# A minibinder against an SRPBCC family protein

The binder covered a largely nonpolar surface on an SRPBCC family protein from a Chloroflexota bacterium. A helical stretch rich in leucine, isoleucine and methionine formed most of the site, bordered by arginines and a glycine-containing loop. All structures and binding outcomes described here were computed, and none was measured.

Target sequence: MIGTVSRVELDIDTDIPPDRIRAALIDFTARRPSLWPGLNRKEYVVYQVGDTWAVVREGNGGPVWARERYDWSRPGNVTWTVEESGFCQPGSFVSVDLAPRDGGSRIHVTWERHPKGPLGAIMTTLIPLMRGAPVRRSMEAGLDRIRASTVDARGEDTKP

Starting binder sequence: SERIKYVARKFREFKEIAREAGIDLVELLESLLERLDVAEENDDMEELRRVMDDMSKGLVEKFGGFQ

Folding the sequences together gives this model.
Amino acid sequence: MIGTVSRVELDIDTDIPPDRIRAALIDFTARRPSLWPGLNRKEYVVYQVGDTWAVVREGNGGPVWARERYDWSRPGNVTWTVEESGFCQPGSFVSVDLAPRDGGSRIHVTWERHPKGPLGAIMTTLIPLMRGAPVRRSMEAGLDRIRASTVDARGEDTKP
Amino acid sequence: SERIKYVARKFREFKEIAREAGIDLVELLESLLERLDVAEENDDMEELRRVMDDMSKGLVEKFGGFQ
């Protein structure tokens, strides 16, 4: 057995409203690398963007990269599923559920990876051992950037 | 404590995997293992917590966001 499925679930409370978090998660413009820590500009490729889905490649400049299909067809949810990756098998996914909470949000993250190779084996063991801390840290860093962009926000023309 | 021993064993396993595969984690794991050895000798659960936090920070710094 090369490795086992690794699954972590986290709840994060934030003062950022759900619509702002959703907008950042589905922002596939050239701004995306400035919104999400660890996304390398040169590794970011947008292949297709549909009405409720997108296919993109995201990476950090090294062996942690994935081509993923994002789907936001369900209200209050954004999910991205791996099609190809350097560290996890196709079908690995992340699902983010956003619920309103006192003017902000309750974020529920489901992180599930089927390991690929030695890097996958390490990551899919370490992340649960640390109770998802790197995943939480990454999300919180993105939330900080979203909050900063709110102070300097521009109205964006978002077509349905 | 048993928890510190368990974490140290896992970090040693990861270090060997990383070394064999050329994954950029060996130096980070070596430094954290030194701290774990001392924490184990002193049964220092606060230092264990700090080591795990530093591992988390190191992973994010080396490999970026995990999403």
């Amino acid at each position: 057995m090369i490795g086992t499925v690794s699954r972590v679930e986290l709840d994060i409370d934030t003062d950022i409203p759900p619509d702002r978090i959703r907008a950042a998660l589905i922002d596939f413009t050239a701004r995306r690398p400035s919104l999400w820590p660890g996304l390398n500009r040169k590794e970011y490729v947008v292949y297709q963007v549909g009405d409720t889905w997108a296919v993109v490649r995201e990476g950090n400049g090294g062996p942690v990269w994935a081509r993923e299909r994002y789907d936001w067809s369900r209200p209050g949810n954004v999910t991205w599923t791996v099609e190809e990756s350097g560290f996890c098998q196709p079908g690995s996914f992340v699902s983010v559920d956003l619920a309103p909470r006192d003017g902000g949000s309750r974020i529920h993250v489901t992180w599930e990876r089927h390991p690929k190779g030695p890097l996958g084996a390490i990551m899919t063991t370490l992340i649960p051992l640390m109770r998802g801390a790197p995943v939480r840290r990454s999300m919180e860093a993105g939330l900080d950037r979203i909050r900063a962009s709110t102070v300097d926000a521009r109205g964006e023309d978002t077509k349905p | 404590s048993e928890r510190i021993k368990y974490v140290a064993r896992k970090f040693r396993e990861f270090k060997e995997i990383a070394r064999e595969a050329g994954i950029d984690l060996v130096e980070l794991l070596e430094s954290l293992l030194e701290r774990l050895d001392v924490a184990e000798e002193n049964d220092d659960m606060e230092e264990l917590r700090r080591v795990m936090d530093d591992m988390s920070k190191g992973l994010v710094e080396k490999f970026g966001g995990f999403q």

The 67-residue binder had three helices. Helix 1 lay along the target from P118 to L129, while helix 3 reached target M130, P134 and R137 and ended in a short tail. Each step was made on, and compared with, the best design so far, called the parent sequence.

## 1. F66M

The tail replacement F66M left predicted affinity about the same. Phenylalanine had rested on target V135 and formed backbone hydrogen bonds with W111 and R113. Methionine kept the bond to R113 and leaned on target V64, suggesting that the ring was dispensable. The parent sequence was retained.

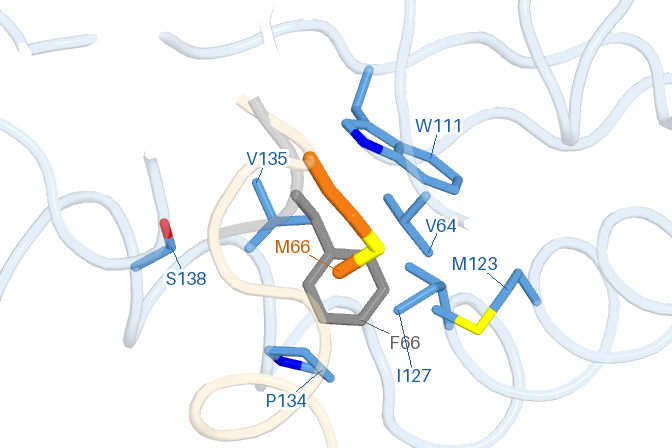
F66M near target V64, W111 and V135, with the old side chain gray, the new one orange and target residues blue. In every panel, a dashed line is a polar contact in that particular model; the text follows the consensus of the predictions, so the two can differ.

## 2. A21Y + I23R + S56M

With A21Y + I23R + S56M, predicted affinity was higher. In helix 3, serine had touched target A133 and P134 and hydrogen-bonded to R137, whereas methionine lay against L126, I127, M130 and P134, a nonpolar patch suited to its flexible side chain. In helix 1, Y21 kept alanine's contact with target P118, reached L119 and hydrogen-bonded to its backbone. In the following loop, R23 gave up isoleucine's contacts with target P118 and L119.

The pose shifted, and no single replacement could be credited. All three entered the parent sequence.

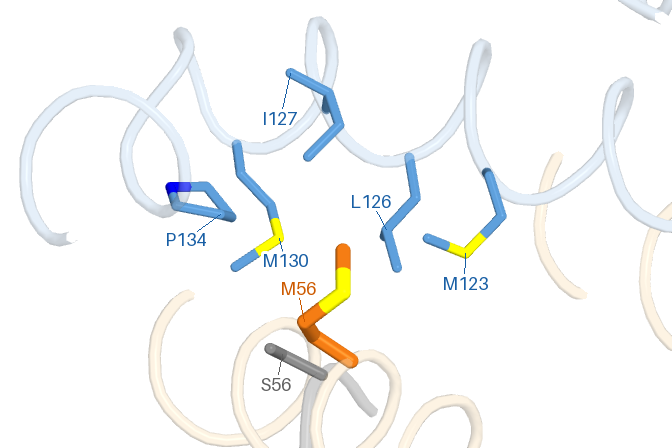
S56M beside target L126, I127, M130 and P134, with the old binder laid onto the new pose.

## 3. F14S

F14S made the modelled interface deteriorate sharply. From helix 1, the ring had spanned target I122, T125, L126 and L129, while serine reached only I122 and L126. The binder moved, and its M56 lost target L126 and I127. A small polar group probably could not cover this hydrophobic stretch, and F14 was kept.

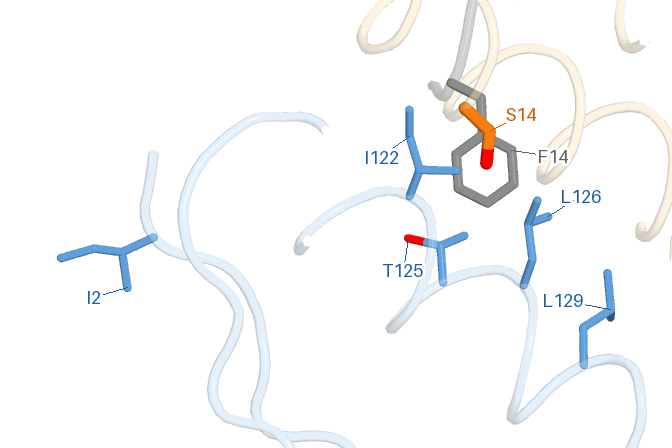
F14S facing target I122, T125, L126 and L129.

## 4. F66M

Repeated on the new parent sequence, F66M made little difference to predicted affinity. In this pose neither residue held a steady contact with the target, which was consistent with the neutral result. The replacement was not adopted.

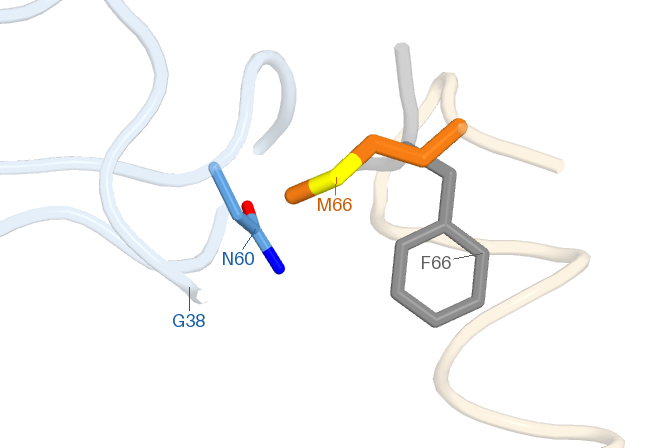
F66M with target G38 and N60.

## 5. F14V

Predicted affinity was lower with F14V. Valine preserved the contacts with target I122, T125 and L126 but fell short of L129. The pose shifted, and the salt bridge from binder D53 to target R137 was lost. The penalty was milder than with serine, suggesting that nonpolar character helped but could not make up for the ring's reach. Phenylalanine stayed.

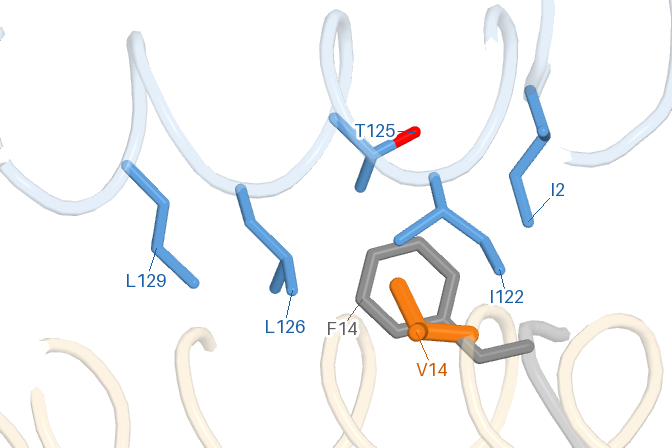
F14V beside target I122, T125, L126 and L129.

## 6. Y6W + L59F + G64H

The combination Y6W + L59F + G64H gave much lower predicted affinity. In helix 1, W6 added target T125 to the existing L129 contact. In helix 3, L59 had met target I122 and M123, but F59 met P63 and L119. In the tail, H64 only grazed the target, as glycine had.

The binder shifted, and its R3 and K10 lost their contacts with target L129. The added bulk may have displaced it, although the replacements could not be judged separately. None was kept.

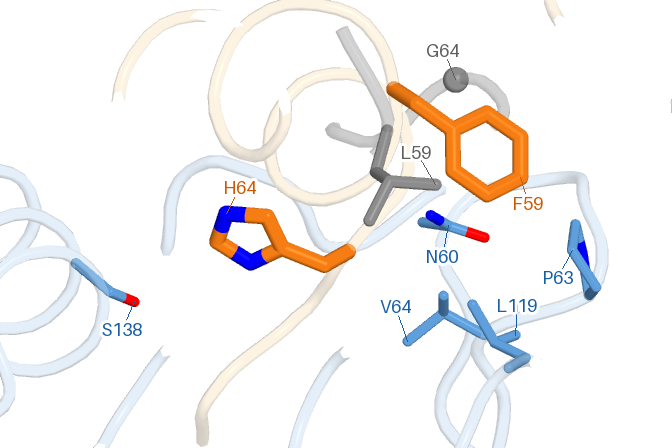
G64H and L59F near target N60, P63 and L119, with the old binder superposed on the new pose.

## 7. K10S

After K10S, the modelled interface deteriorated greatly. This helix 1 lysine had lain against target M1 and L129, whereas serine touched I122 in an altered pose. Binder Y6 also left L129, and binder R3 lost its hydrogen bond to that residue's backbone. Lysine's long hydrocarbon stem may have helped hold the helix in register. K10 was retained.

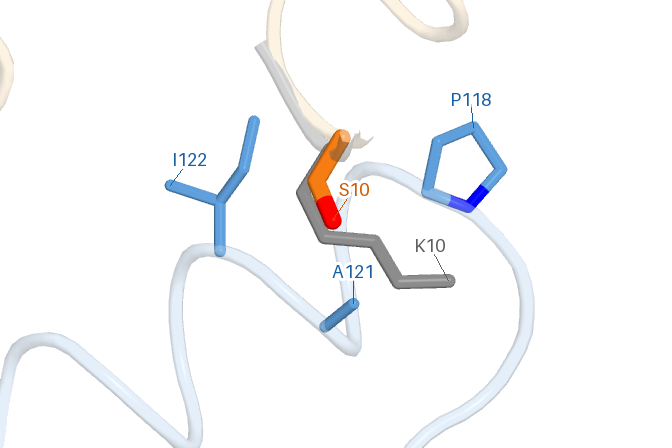
K10S with target P118, A121 and I122, the old binder overlaid on the new pose.

## 8. R23I

R23I, a return to the starting residue, raised predicted affinity. Arginine had found no stable partner from this loop, while isoleucine settled against target P118 and L119, nonpolar residues that plausibly favored a branched hydrocarbon over a charge. As the pose adjusted, binder F11 gained target L129 and binder L25 gained I122, although binder Y21 lost L119, hydrogen bond included, and binder F14 lost L126. This became the parent sequence, still carrying Y21 and M56.

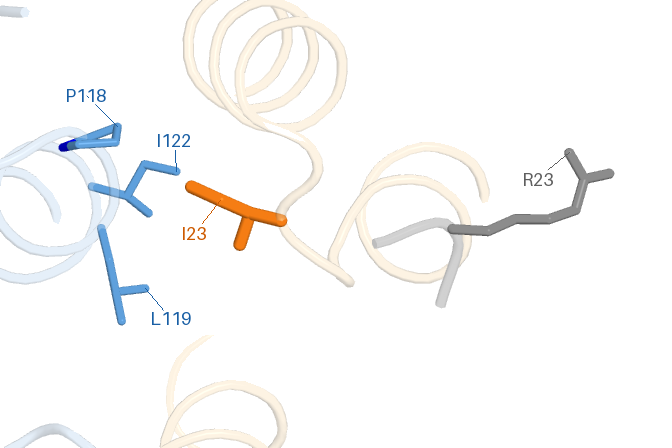
R23I beside target P118, L119 and I122, with the old binder laid onto the new pose.

## 9. G65Y

Predicted affinity was far lower with G65Y. The tail glycine had only brushed target N60 and V64, and tyrosine rested on G38 and L39. These contacts did not explain the loss. The tail may have needed a backbone conformation that glycine adopts more easily than other residues. The parent sequence stood.

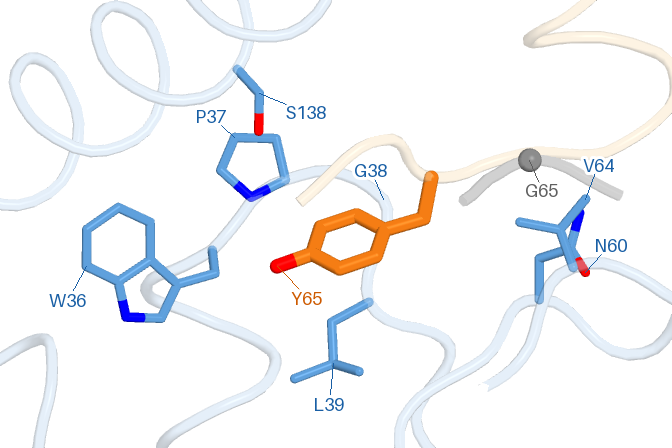
G65Y among target G38, L39, N60 and V64.

## 10. M55L + M56S + G65F

With M55L + M56S + G65F, the modelled interface deteriorated. In helix 3, L55 kept target L126 and added M130. Its neighbor S56 kept target P134 but exchanged methionine's contacts with L126 and M130 for a hydrogen bond to R137. In the tail, F65 made only glancing contact.

The pose changed, drawing binder R3, K10 and F11 away from target L129. Losing either M56 or the glycine could have contributed, but their effects were not separated. The set was discarded.

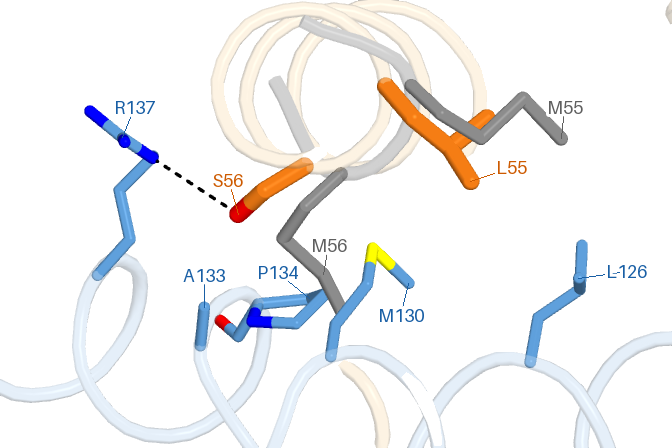
M56S and M55L near target L126, M130, P134 and R137, with the old binder superposed on the new pose.

## 11. M56R + F66P + Q67F

M56R + F66P + Q67F lowered predicted affinity severely. Unlike methionine, R56 missed target L126 and M130, and it brought a positive charge close to R137. In the tail, position 66 moved from target F87 to P134, while F67 gained V64 and a backbone hydrogen bond to R113, where glutamine had scarcely met N60. Charge repulsion and lost nonpolar contact were plausible causes, as was stiffening by proline. The parent sequence was unchanged.

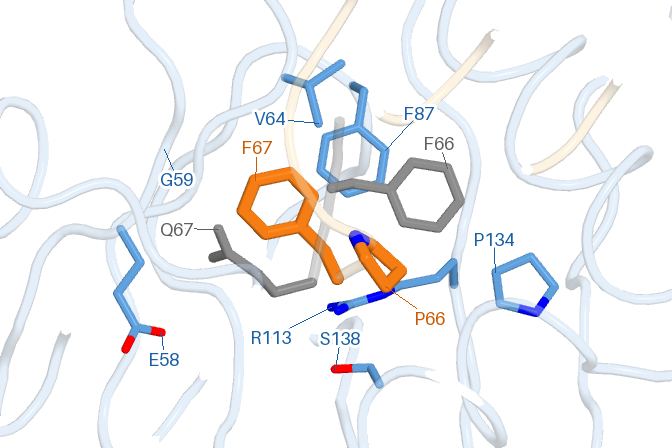
Q67F and F66P with target V64, F87, R113 and P134.

## 12. V38A

V38A had no clear effect on predicted affinity. The position lay in helix 2, away from the interface, and neither side chain engaged the target. Binder F14 regained target L126 without evident benefit, and valine was kept.

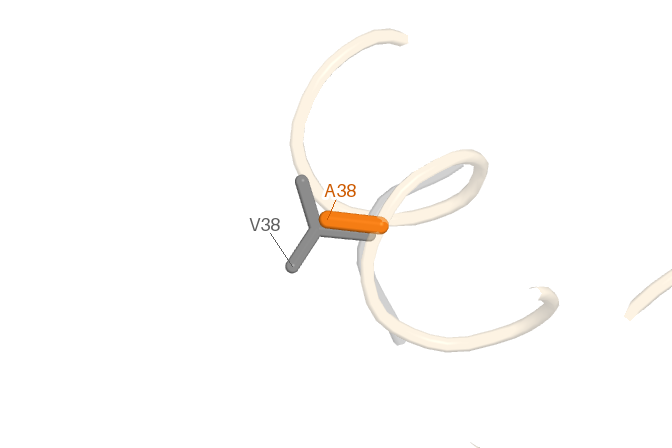
V38A, with no target residue close enough to be drawn.

## 13. F63Y

The modelled interface held about level with F63Y. At the end of helix 3, both rings lay against target P63 and L119, so the added hydroxyl appeared to be tolerated without contributing much. F63 remained in the parent sequence.

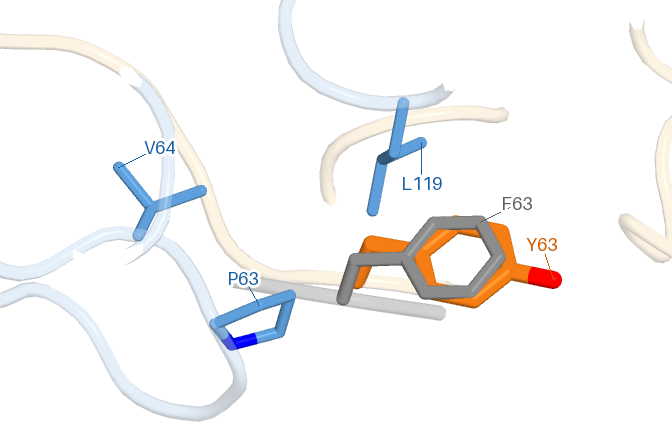
F63Y beside target P63, V64 and L119.

## 14. R3Q + Y6F + L59M

For R3Q + Y6F + L59M, predicted affinity was lower. Early in helix 1, glutamine removed a like charge near target R131, but also arginine's hydrogen bond to the L129 backbone. Binder F6 still touched L129, and binder M59 added target I122 to leucine's M123 contact. Elsewhere, binder F11 lost target L126. The missing hydrogen bond may have outweighed the relief of repulsion, though no replacement was tested alone. None was carried forward.

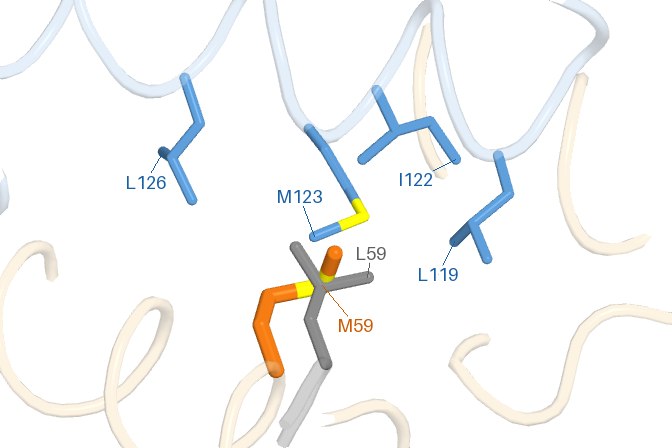
L59M near target L119, I122, M123 and L126.

## 15. G65I

G65I caused a large deterioration of the modelled interface. Where glycine had skimmed the target loop, isoleucine formed a backbone hydrogen bond to N60, but binder L59 lost target M123. Aromatic and branched side chains had now both fared poorly here, supporting the inference that the tail needed glycine's flexibility or small size. G65 was retained.

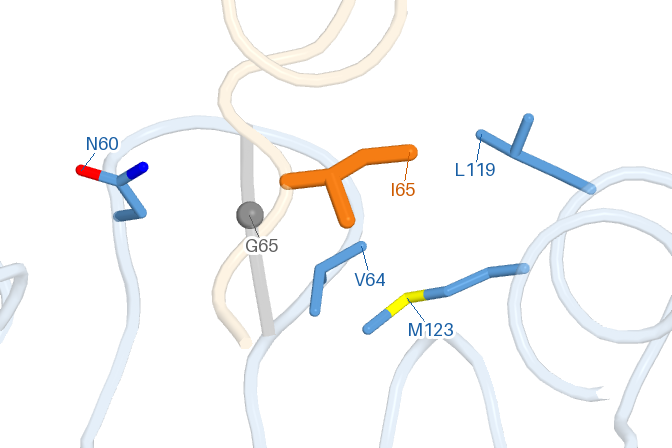
G65I with target N60, V64, L119 and M123.

## 16. F14H + M55F + M56N

Predicted affinity fell steeply with F14H + M55F + M56N. Histidine kept target I122 and T125 but met L126 in place of L129. Binder F55 added target M130, while binder N56 left L126 and M130 to lie by A133, P134 and R137. The pose shifted, and binder D53 lost its salt bridge to R137. Polar groups at two hydrophobic positions offered a likely explanation, although the bulk of F55 could not be excluded. The parent sequence was kept.

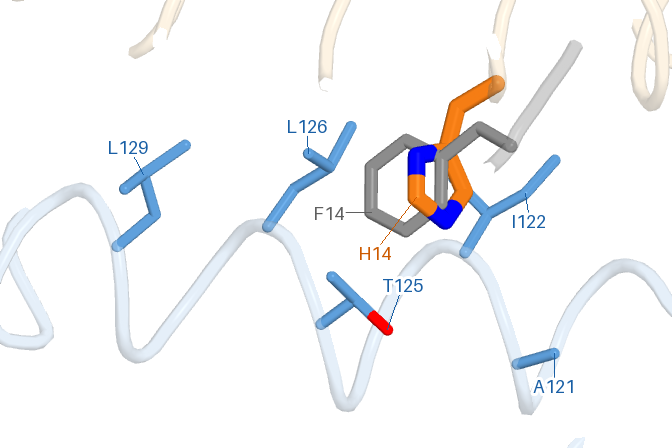
F14H facing target I122, T125, L126 and L129.

## 17. F11Y + Y21L + F66Y

F11Y + Y21L + F66Y left predicted affinity much lower. In helix 1, Y11 held target L126 but lost L129, and L21 preserved the P118 contact. In the tail, Y66 left target F87 and only brushed N60. Binder L25 also lost target I122. A hydroxyl among the target's leucines may have been costly at position 11, but these modest contact changes did not establish the cause. The replacements were dropped.

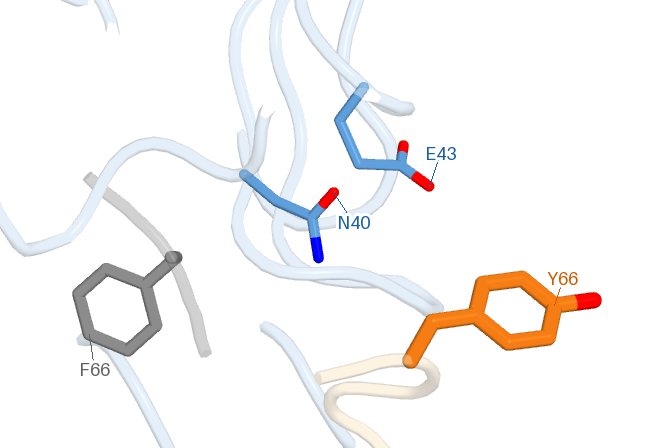
F66Y near target N40 and E43, with the old binder overlaid on the new pose.

## The final design and what the target favored

The best design came from step 8. It differed from the start only by A21Y + S56M, had far higher predicted affinity, and its interface was modelled with confidence.

Final binder sequence: SERIKYVARKFREFKEIAREYGIDLVELLESLLERLDVAEENDDMEELRRVMDDMMKGLVEKFGGFQ

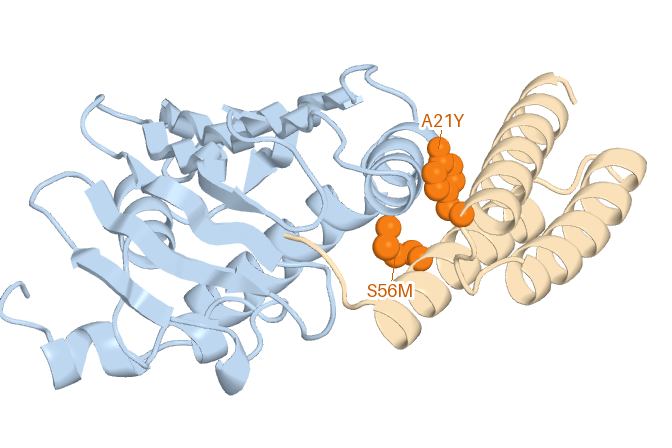
The whole final complex, with the target pale blue, the binder pale orange and the side chains of A21Y and S56M as orange spheres.

The predictions favored broad nonpolar coverage of the target from P118 to P134. On binder helix 1, this meant a large hydrophobic ring at position 14 and a long side chain at 10, with Y6, V7 and F11 also gathered around target L129 and R3 bonded to its backbone. Near target P118 and L119, binder position 23 did better with isoleucine than arginine, alongside I17 and Y21.

On binder helix 3, the favored arrangement placed M56 over target L126, M130 and P134, flanked by nonpolar M52, M55 and L59, with D53 paired to target R137. Binder Y21 and M56 were supported as a pair, since neither was tested alone. Tyrosine at 63, alanine at 38 and, in earlier parent sequences, methionine at 66 were tolerated without predicted gain.

The predictions argued against shrinking binder F14 or K10 and against putting a bulky side chain in place of G65. Less directly, because the evidence came from combined replacements, they also disfavored polar or positively charged residues at position 56.